# Varying a minibinder against Internalin

Internalin target sequence: MKHSLYWLSLSLTIFVLTGCEGYTYTFNQQPIFSPETLFSDFNIKDTALKSCVEQAIFDQNVTKSTQLTHLNCSNAGISKLAGLEIFTGLTHLNLNGNHLTEIKPLLFLSHIQVILLGANKHLLCSDAQLLANNMSGSIKLPTHCSK

Starting binder sequence: LIEQIKQLIEKVKKAVKAFEQIKGKSAATKLALRKYQDLLKALQLLLQLAQKKPSEDKEEAKQAIEFGKQQLKQIFEQYLRNRAREARGLPINN

In silico complex, binder last:
Amino acid sequence: MKHSLYWLSLSLTIFVLTGCEGYTYTFNQQPIFSPETLFSDFNIKDTALKSCVEQAIFDQNVTKSTQLTHLNCSNAGISKLAGLEIFTGLTHLNLNGNHLTEIKPLLFLSHIQVILLGANKHLLCSDAQLLANNMSGSIKLPTHCSK
Amino acid sequence: LIEQIKQLIEKVKKAVKAFEQIKGKSAATKLALRKYQDLLKALQLLLQLAQKKPSEDKEEAKQAIEFGKQQLKQIFEQYLRNRAREARGLPINN
């Protein structure tokens, strides 16, 4: 019977075809342009600030802390800014209408262009003025700090 | 906390001095020096605030100090990576 030679030839042909497919599998196993995961490696304990930052990260597709450039957290009920210092790429920050008493994380925002601190009734004017006098950019103070 | 800020300021001052003394500064060297100077300014202001109100929220101050320590380390590590890139004729990374 000549069937064994026929089957051997068919097996050899299949083996060659599977070998040629091997170098395309790096493309098939993972999409080349799969989305990066959103930045999540931060520690913010103020729940209002945390929620605002998470929404901004989602809205801006932020994957690294330095990529968050604009953050609007006005009238959000924020009391504490601890953890915000890692977002060193911030250029525009709206904190109007919150309950801030301390602003130490803002000292690290070396790329800042605008910070709005209006209607933070309990923020000490000496602290707000220290920030405004020593930071680059435009720092809008609370109205109680305007003479 | 105040003593930790002072110790960190002294470390950053030493880095600033060392980088200021480098002759023929490359782009990597200039970037690292600028980052050290920005960090120094932030820490000096942090010290001013901490000395003025030592009974204020310590969690915010602790996170700021830890961040400053991480920045001091990362600025030098990024400097070394950028020097290696310049040696290969590649542009530096921020």
């Amino acid at each position: 019977m000549k069937h064994s030679l026929y089957w051997l030839s068919l097996s050899l042909t299949i083996f060659v075809l599977t070998g040629c497919e091997g170098y395309t599998y790096t493309f098939n196993q993972q999409p080349i342009f799969s989305p990066e995961t959103l930045f999540s490696d931060f520690n913010i304990k103020d729940t209002a600030l945390k929620s605002c930052v998470e929404q901004a990260i989602f809205d801006q597709n932020v994957t690294k802390s330095t990529q968050l450039t604009h953050l609007n957290c006005s009238n959000a009920g924020i009391s504490k800014l601890a953890g915000l210092e890692i977002f060193t790429g911030l250029t525009h920050l709206n904190l109007n209408g919150n309950h801030l008493t301390e602003i130490k994380p803002l000292l690290f925002l070396s790329h800042i262009q605008v910070i709005l601190l209006g209607a933070n009734k309990h923020l000490l004017c000496s602290d707000a003025q220290l920030l405004a006098n020593n930071m680059s950019g435009s720092i809008k103070l609370p109205t109680h700090c305007s003479k | 906390l105040i003593e930790q800020i002072k110790q960190l300021i002294e470390k950053v001052k030493k880095a600033v001095k060392a980088f200021e003394q480098i002759k023929g500064k490359s782009a990597a060297t200039k970037l690292a020096l600028r980052k050290y100077q920005d960090l120094l300014k932030a820490l000096q202001l942090l010290l001013q605030l901490a000395q003025k109100k030592p009974s204020e929220d310590k969690e915010e101050a602790k996170q700021a100090i830890e961040f400053g320590k991480q920045q001091l380390k990362q600025i030098f590590e990024q400097y070394l990576r950028n020097r290696a890139r310049e040696a290969r004729g590649l542009p530096i990374n921020n």

All structures and effects on binding described here were computed, and none was checked by experiment.

## 1. A50E

Against the target, A50E made for a better predicted binder. The alanine, in the binder's second helix, had no steady contact with the target, whereas glutamate reached target K104 and formed a salt bridge. Giving that lysine a side chain to rest against probably explained the gain, even though binder L49 lost contact with target L107 and binder D57 lost a backbone hydrogen bond to target E102. This mutant became the current lead.

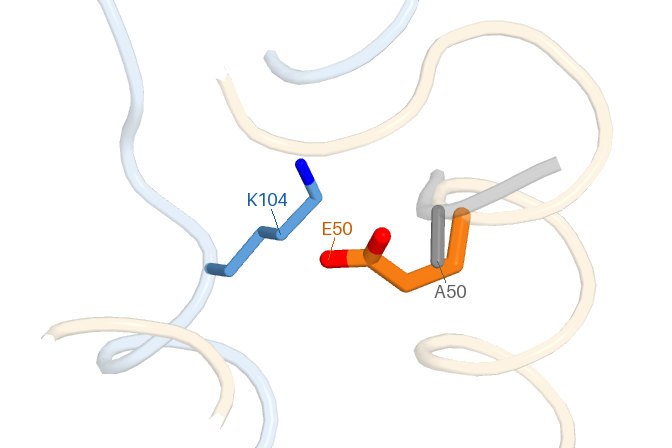
A50E beside target K104, with the old side chain in gray, the new one in orange and the target in blue. In every panel, a dashed line is a polar contact in that particular model; some don't hold up in repeat predictions, and the text doesn't count them.

## 2. E56Q

Carrying E56Q, the binder formed a modeled interaction that roughly matched that of the current lead. This loop glutamate had no steady partner, and glutamine only grazed target E102. Removing the charge apparently mattered little, and E56 stayed.

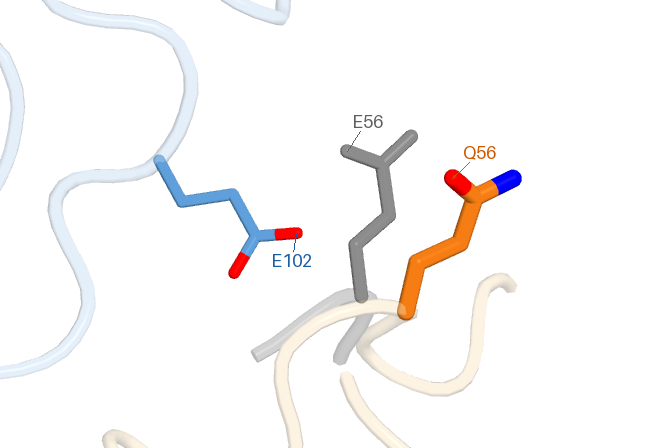
E56Q near target E102.

## 3. K53I

With K53I, recognition of the target was predicted to deteriorate. The lysine, in the loop after the binder's second helix, had rested against target L124. Isoleucine lost that contact and only brushed target S126. Being shorter and branched near the backbone, it may have lacked the reach this position needed. The change was discarded.

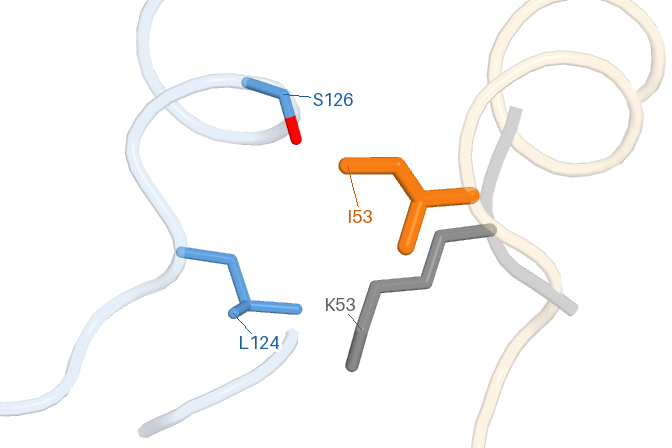
K53I with target L124 and S126.

## 4. L49M

L49M made for a better binder in the predictions. From the second helix, leucine had touched target K104, D127 and L130. Methionine kept these neighbors and restored the contact with target L107. Its longer, unbranched side chain is flexible and still nonpolar, which plausibly let it fit the target's leucines more closely. The change joined A50E in the current lead.

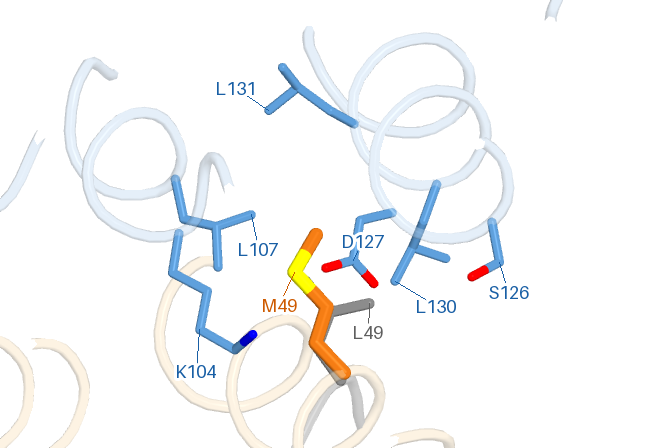
L49M among target K104, L107, S126, D127, L130 and L131.

## 5. A64L

Carrying A64L, the binder was predicted to interact more strongly with the target than the current lead did. Alanine, in the third helix, had reached only target F108, while leucine also lay against target E85, K104 and P105. The larger nonpolar side chain probably filled space that a methyl group had left open.

Polar contacts appeared nearby and may have contributed: a backbone hydrogen bond between binder K53 and target K104, a salt bridge between binder E56 and target K80, and a hydrogen bond between binder Q63 and target E85. Binder E60 lost contact with target P105. The current lead now carried A50E, L49M and A64L.

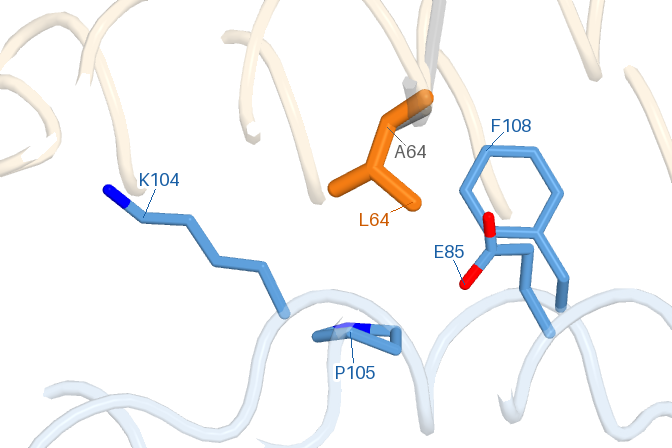
A64L with target E85, K104, P105 and F108.

## 6. E60M

With E60M, recognition of the target was expected to continue essentially unaltered. This third-helix glutamate had touched target A82 and sat near the like charge of target E102. Methionine removed that charge pairing and contacted target A82, E102, K104 and P105. However, binder K41, A42 and L45 lost their packing with target N134, L107 and L130, respectively. Gains and losses may have canceled, and E60 was retained.

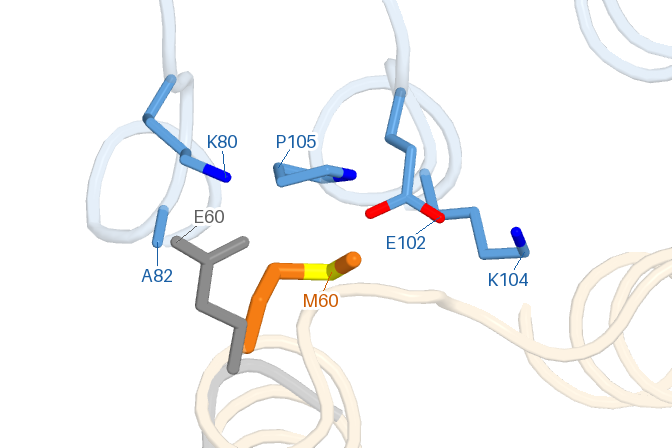
E60M with target K80, A82, E102, K104 and P105.

## 7. L45R

Against the target, L45R made for a worse predicted binder. Leucine, in the second helix, had lain against target L107, L130 and N134, and arginine touched the same residues. The likely problem was chemical, since the target's leucines could offer a charged group little in exchange for the water it shed. Binder K41 also lost its hold on target N134. The current lead kept L45.

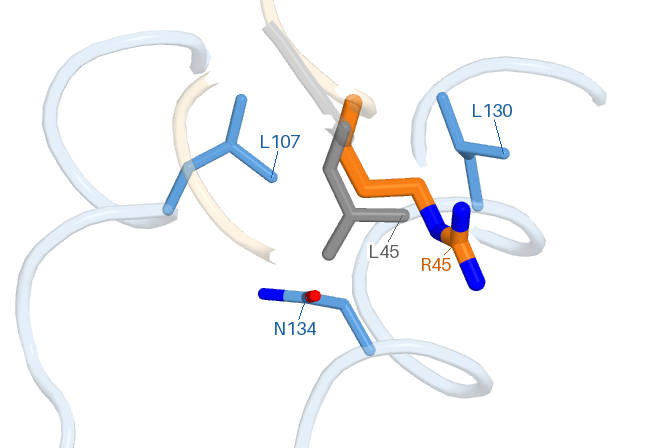
L45R facing target L107, L130 and N134.

## 8. L45E

Carrying L45E, the binder formed a computed interaction far weaker than that of the current lead. Glutamate kept leucine's contacts with target L107, L130 and N134, and even added a hydrogen bond to the last. That bond probably could not repay the cost of placing a carboxylate against nonpolar side chains. With both signs of charge faring worse, the position appeared to need hydrophobic character. The change was dropped.

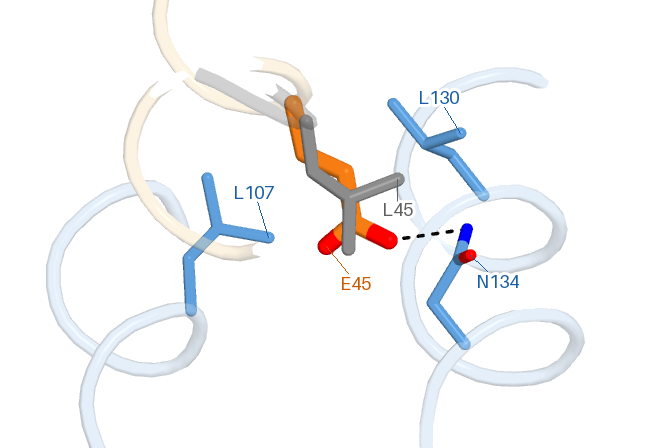
L45E facing target L107, L130 and N134.

## 9. K53F

With K53F, predicted recognition of the target stayed about the same. Phenylalanine preserved both the contact with target L124 and the backbone hydrogen bond to target K104. Set beside K53I, which was made on an earlier lead, this suggested that reaching target L124 mattered more than carrying a positive charge. K53 remained.

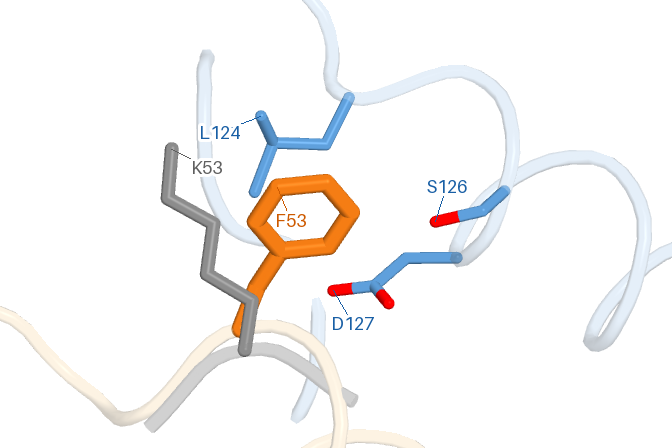
K53F with target L124, S126 and D127.

## 10. E50D

E50D made for an essentially unchanged binder in the predictions. Although aspartate is shorter than glutamate by a methylene group, it still formed the salt bridge with target K104, perhaps because the flexible lysine could make up the distance. The current lead kept E50.

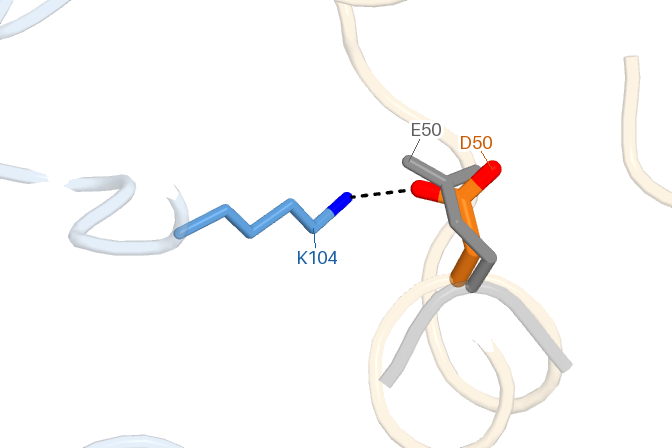
E50D beside target K104.

## 11. E50Y

Carrying E50Y, the binder was predicted to hold the target about as well as the current lead. Tyrosine gave up the salt bridge and lay against target K104 instead, while binder K53 and S55 lost their hydrogen bonds to that residue. Lysine has a hydrocarbon stem as well as a charged tip, so an aromatic ring could plausibly serve as an alternative partner. The change was not adopted.

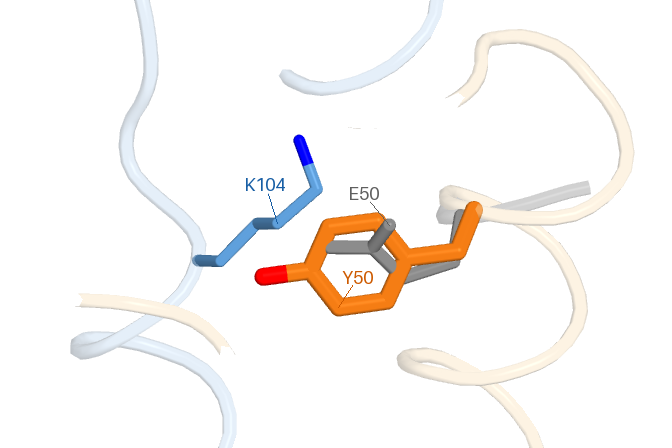
E50Y beside target K104.

## 12. E50W

With E50W, recognition of the target was expected to remain much as it was. Like tyrosine, tryptophan exchanged the salt bridge for packing against target K104. Taken together, the mutants at binder position 50 suggested that the advantage over alanine came from engaging this lysine, whether through charge or through surface contact. E50 stayed.

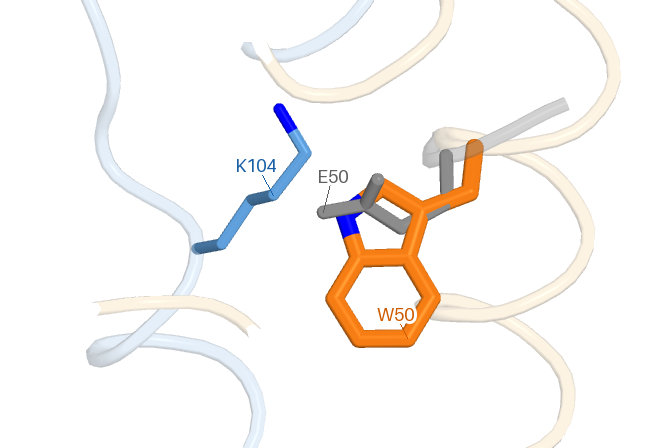
E50W beside target K104.

## 13. K53R

Against the target, K53R made for a binder of similar predicted strength. Arginine kept lysine's contacts with target K104 and L124, and added a hydrogen bond to target S126 and a salt bridge with target D127. The contacts alone did not explain the lack of benefit, though polar bonds often gain little when they merely replace bonds to water. The current lead was unchanged.

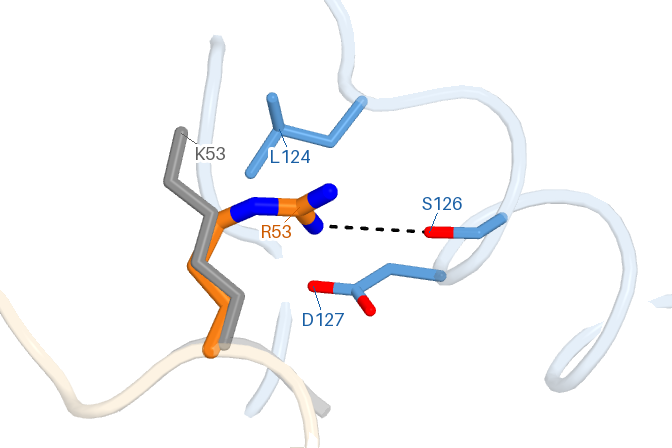
K53R with target L124, S126 and D127.

## 14. K41N

Carrying K41N, the binder formed a modeled interaction on a par with that of the current lead. The lysine, in the second helix, had leaned on target N134 and hydrogen-bonded to its backbone, whereas the shorter asparagine scarcely reached it. Those contacts therefore seemed to contribute little, which also made their loss an unlikely explanation for the L45R result. K41 was kept.

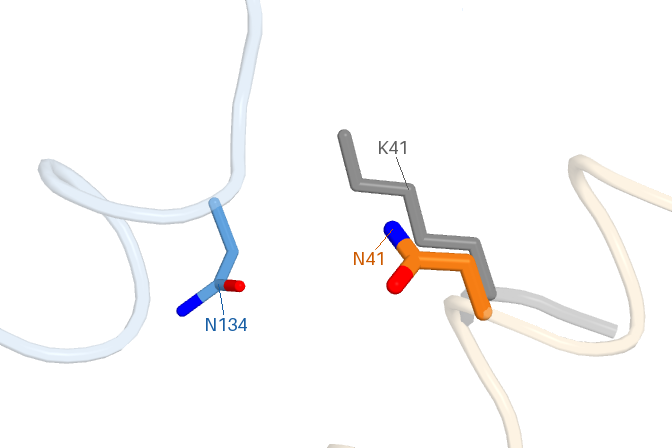
K41N near target N134.

## 15. K52N

With K52N, computed recognition of the target held roughly steady. At the end of the second helix, lysine had rested against target S126, and asparagine formed a hydrogen bond to the same serine. One modest contact apparently substituted for another, and the change was not carried forward.

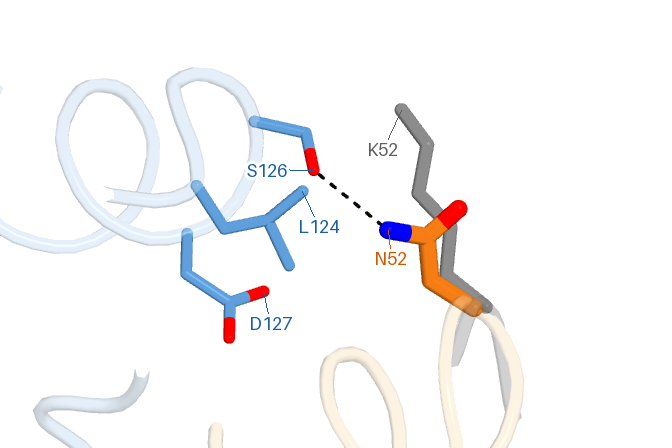
K52N with target L124, S126 and D127.

## 16. D38N

D38N made for a binder predicted to be about as good as the current lead. Aspartate and asparagine are close in size and shape, and both touched target S110 from the second helix. The negative charge seemed unnecessary for that contact. D38 remained.

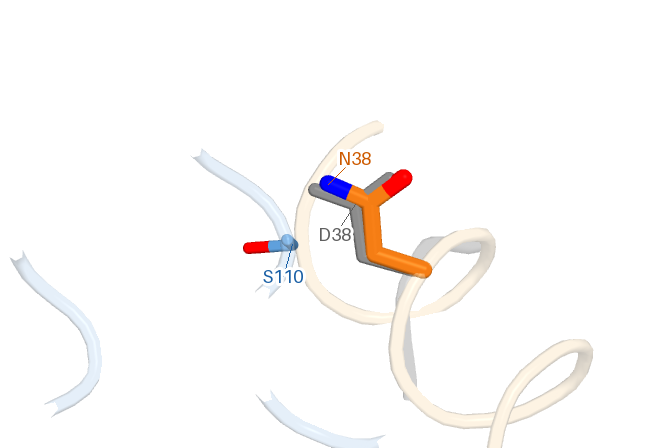
D38N beside target S110.

## 17. K58E

Carrying K58E, the binder had an expected interaction with the target much like that of the current lead. Neither lysine nor glutamate made steady contact with the target from this third-helix position, which probably explained why even a charge reversal was tolerated. The change was left out.

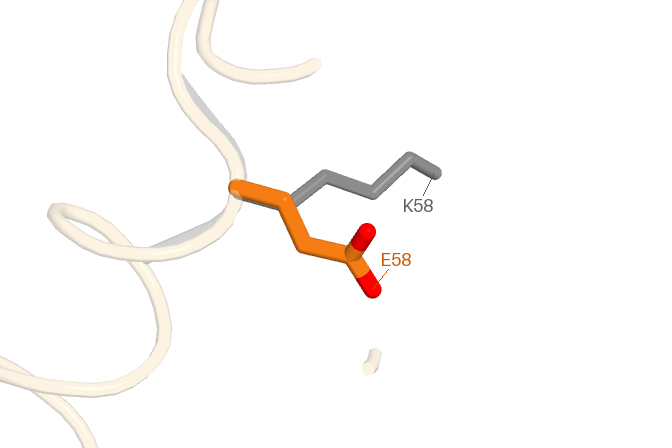
K58E, with no target residue close enough to be drawn.

## The final design and what the target favored

The best design overall carried A50E, L49M and A64L. It was predicted to bind far better than the starting design, and its interface was modeled with confidence.

Final binder sequence: LIEQIKQLIEKVKKAVKAFEQIKGKSAATKLALRKYQDLLKALQLLLQMEQKKPSEDKEEAKQLIEFGKQQLKQIFEQYLRNRAREARGLPINN

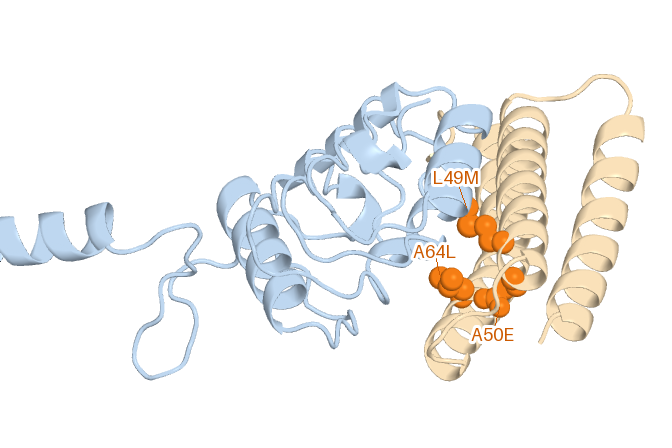
The whole final complex, with the target in pale blue, the binder in pale orange and the side chains from A50E, L49M and A64L as orange spheres.

The predictions favored a nonpolar center supplied by the binder's second and third helices. Binder L45 and M49 covered target L107 and L130, while binder L64 sat against target P105 and F108. Methionine was preferred to leucine at position 49, and leucine to alanine at position 64. Binder L39, A42, L43, L46 and F67 completed the surface around target L107 and F108, although their importance was never tested by substitution.

Around that center, the predictions favored side chains able to reach a partner. Binder position 50 did best when it engaged target K104, with acidic and aromatic residues serving about equally. At binder position 53, lysine, arginine and phenylalanine all reached target L124 and fared alike. Binder positions 38, 41, 52, 56, 58 and 60 each tolerated the one change tried without gaining from it.

The predictions argued against isoleucine at binder position 53 and against a charge at position 45, above all glutamate. Extra hydrogen bonds and salt bridges did not reliably help. What the models favored was a well-filled hydrophobic face, kept free of charge where it met the target's leucines, with a partner for target K104 alongside it.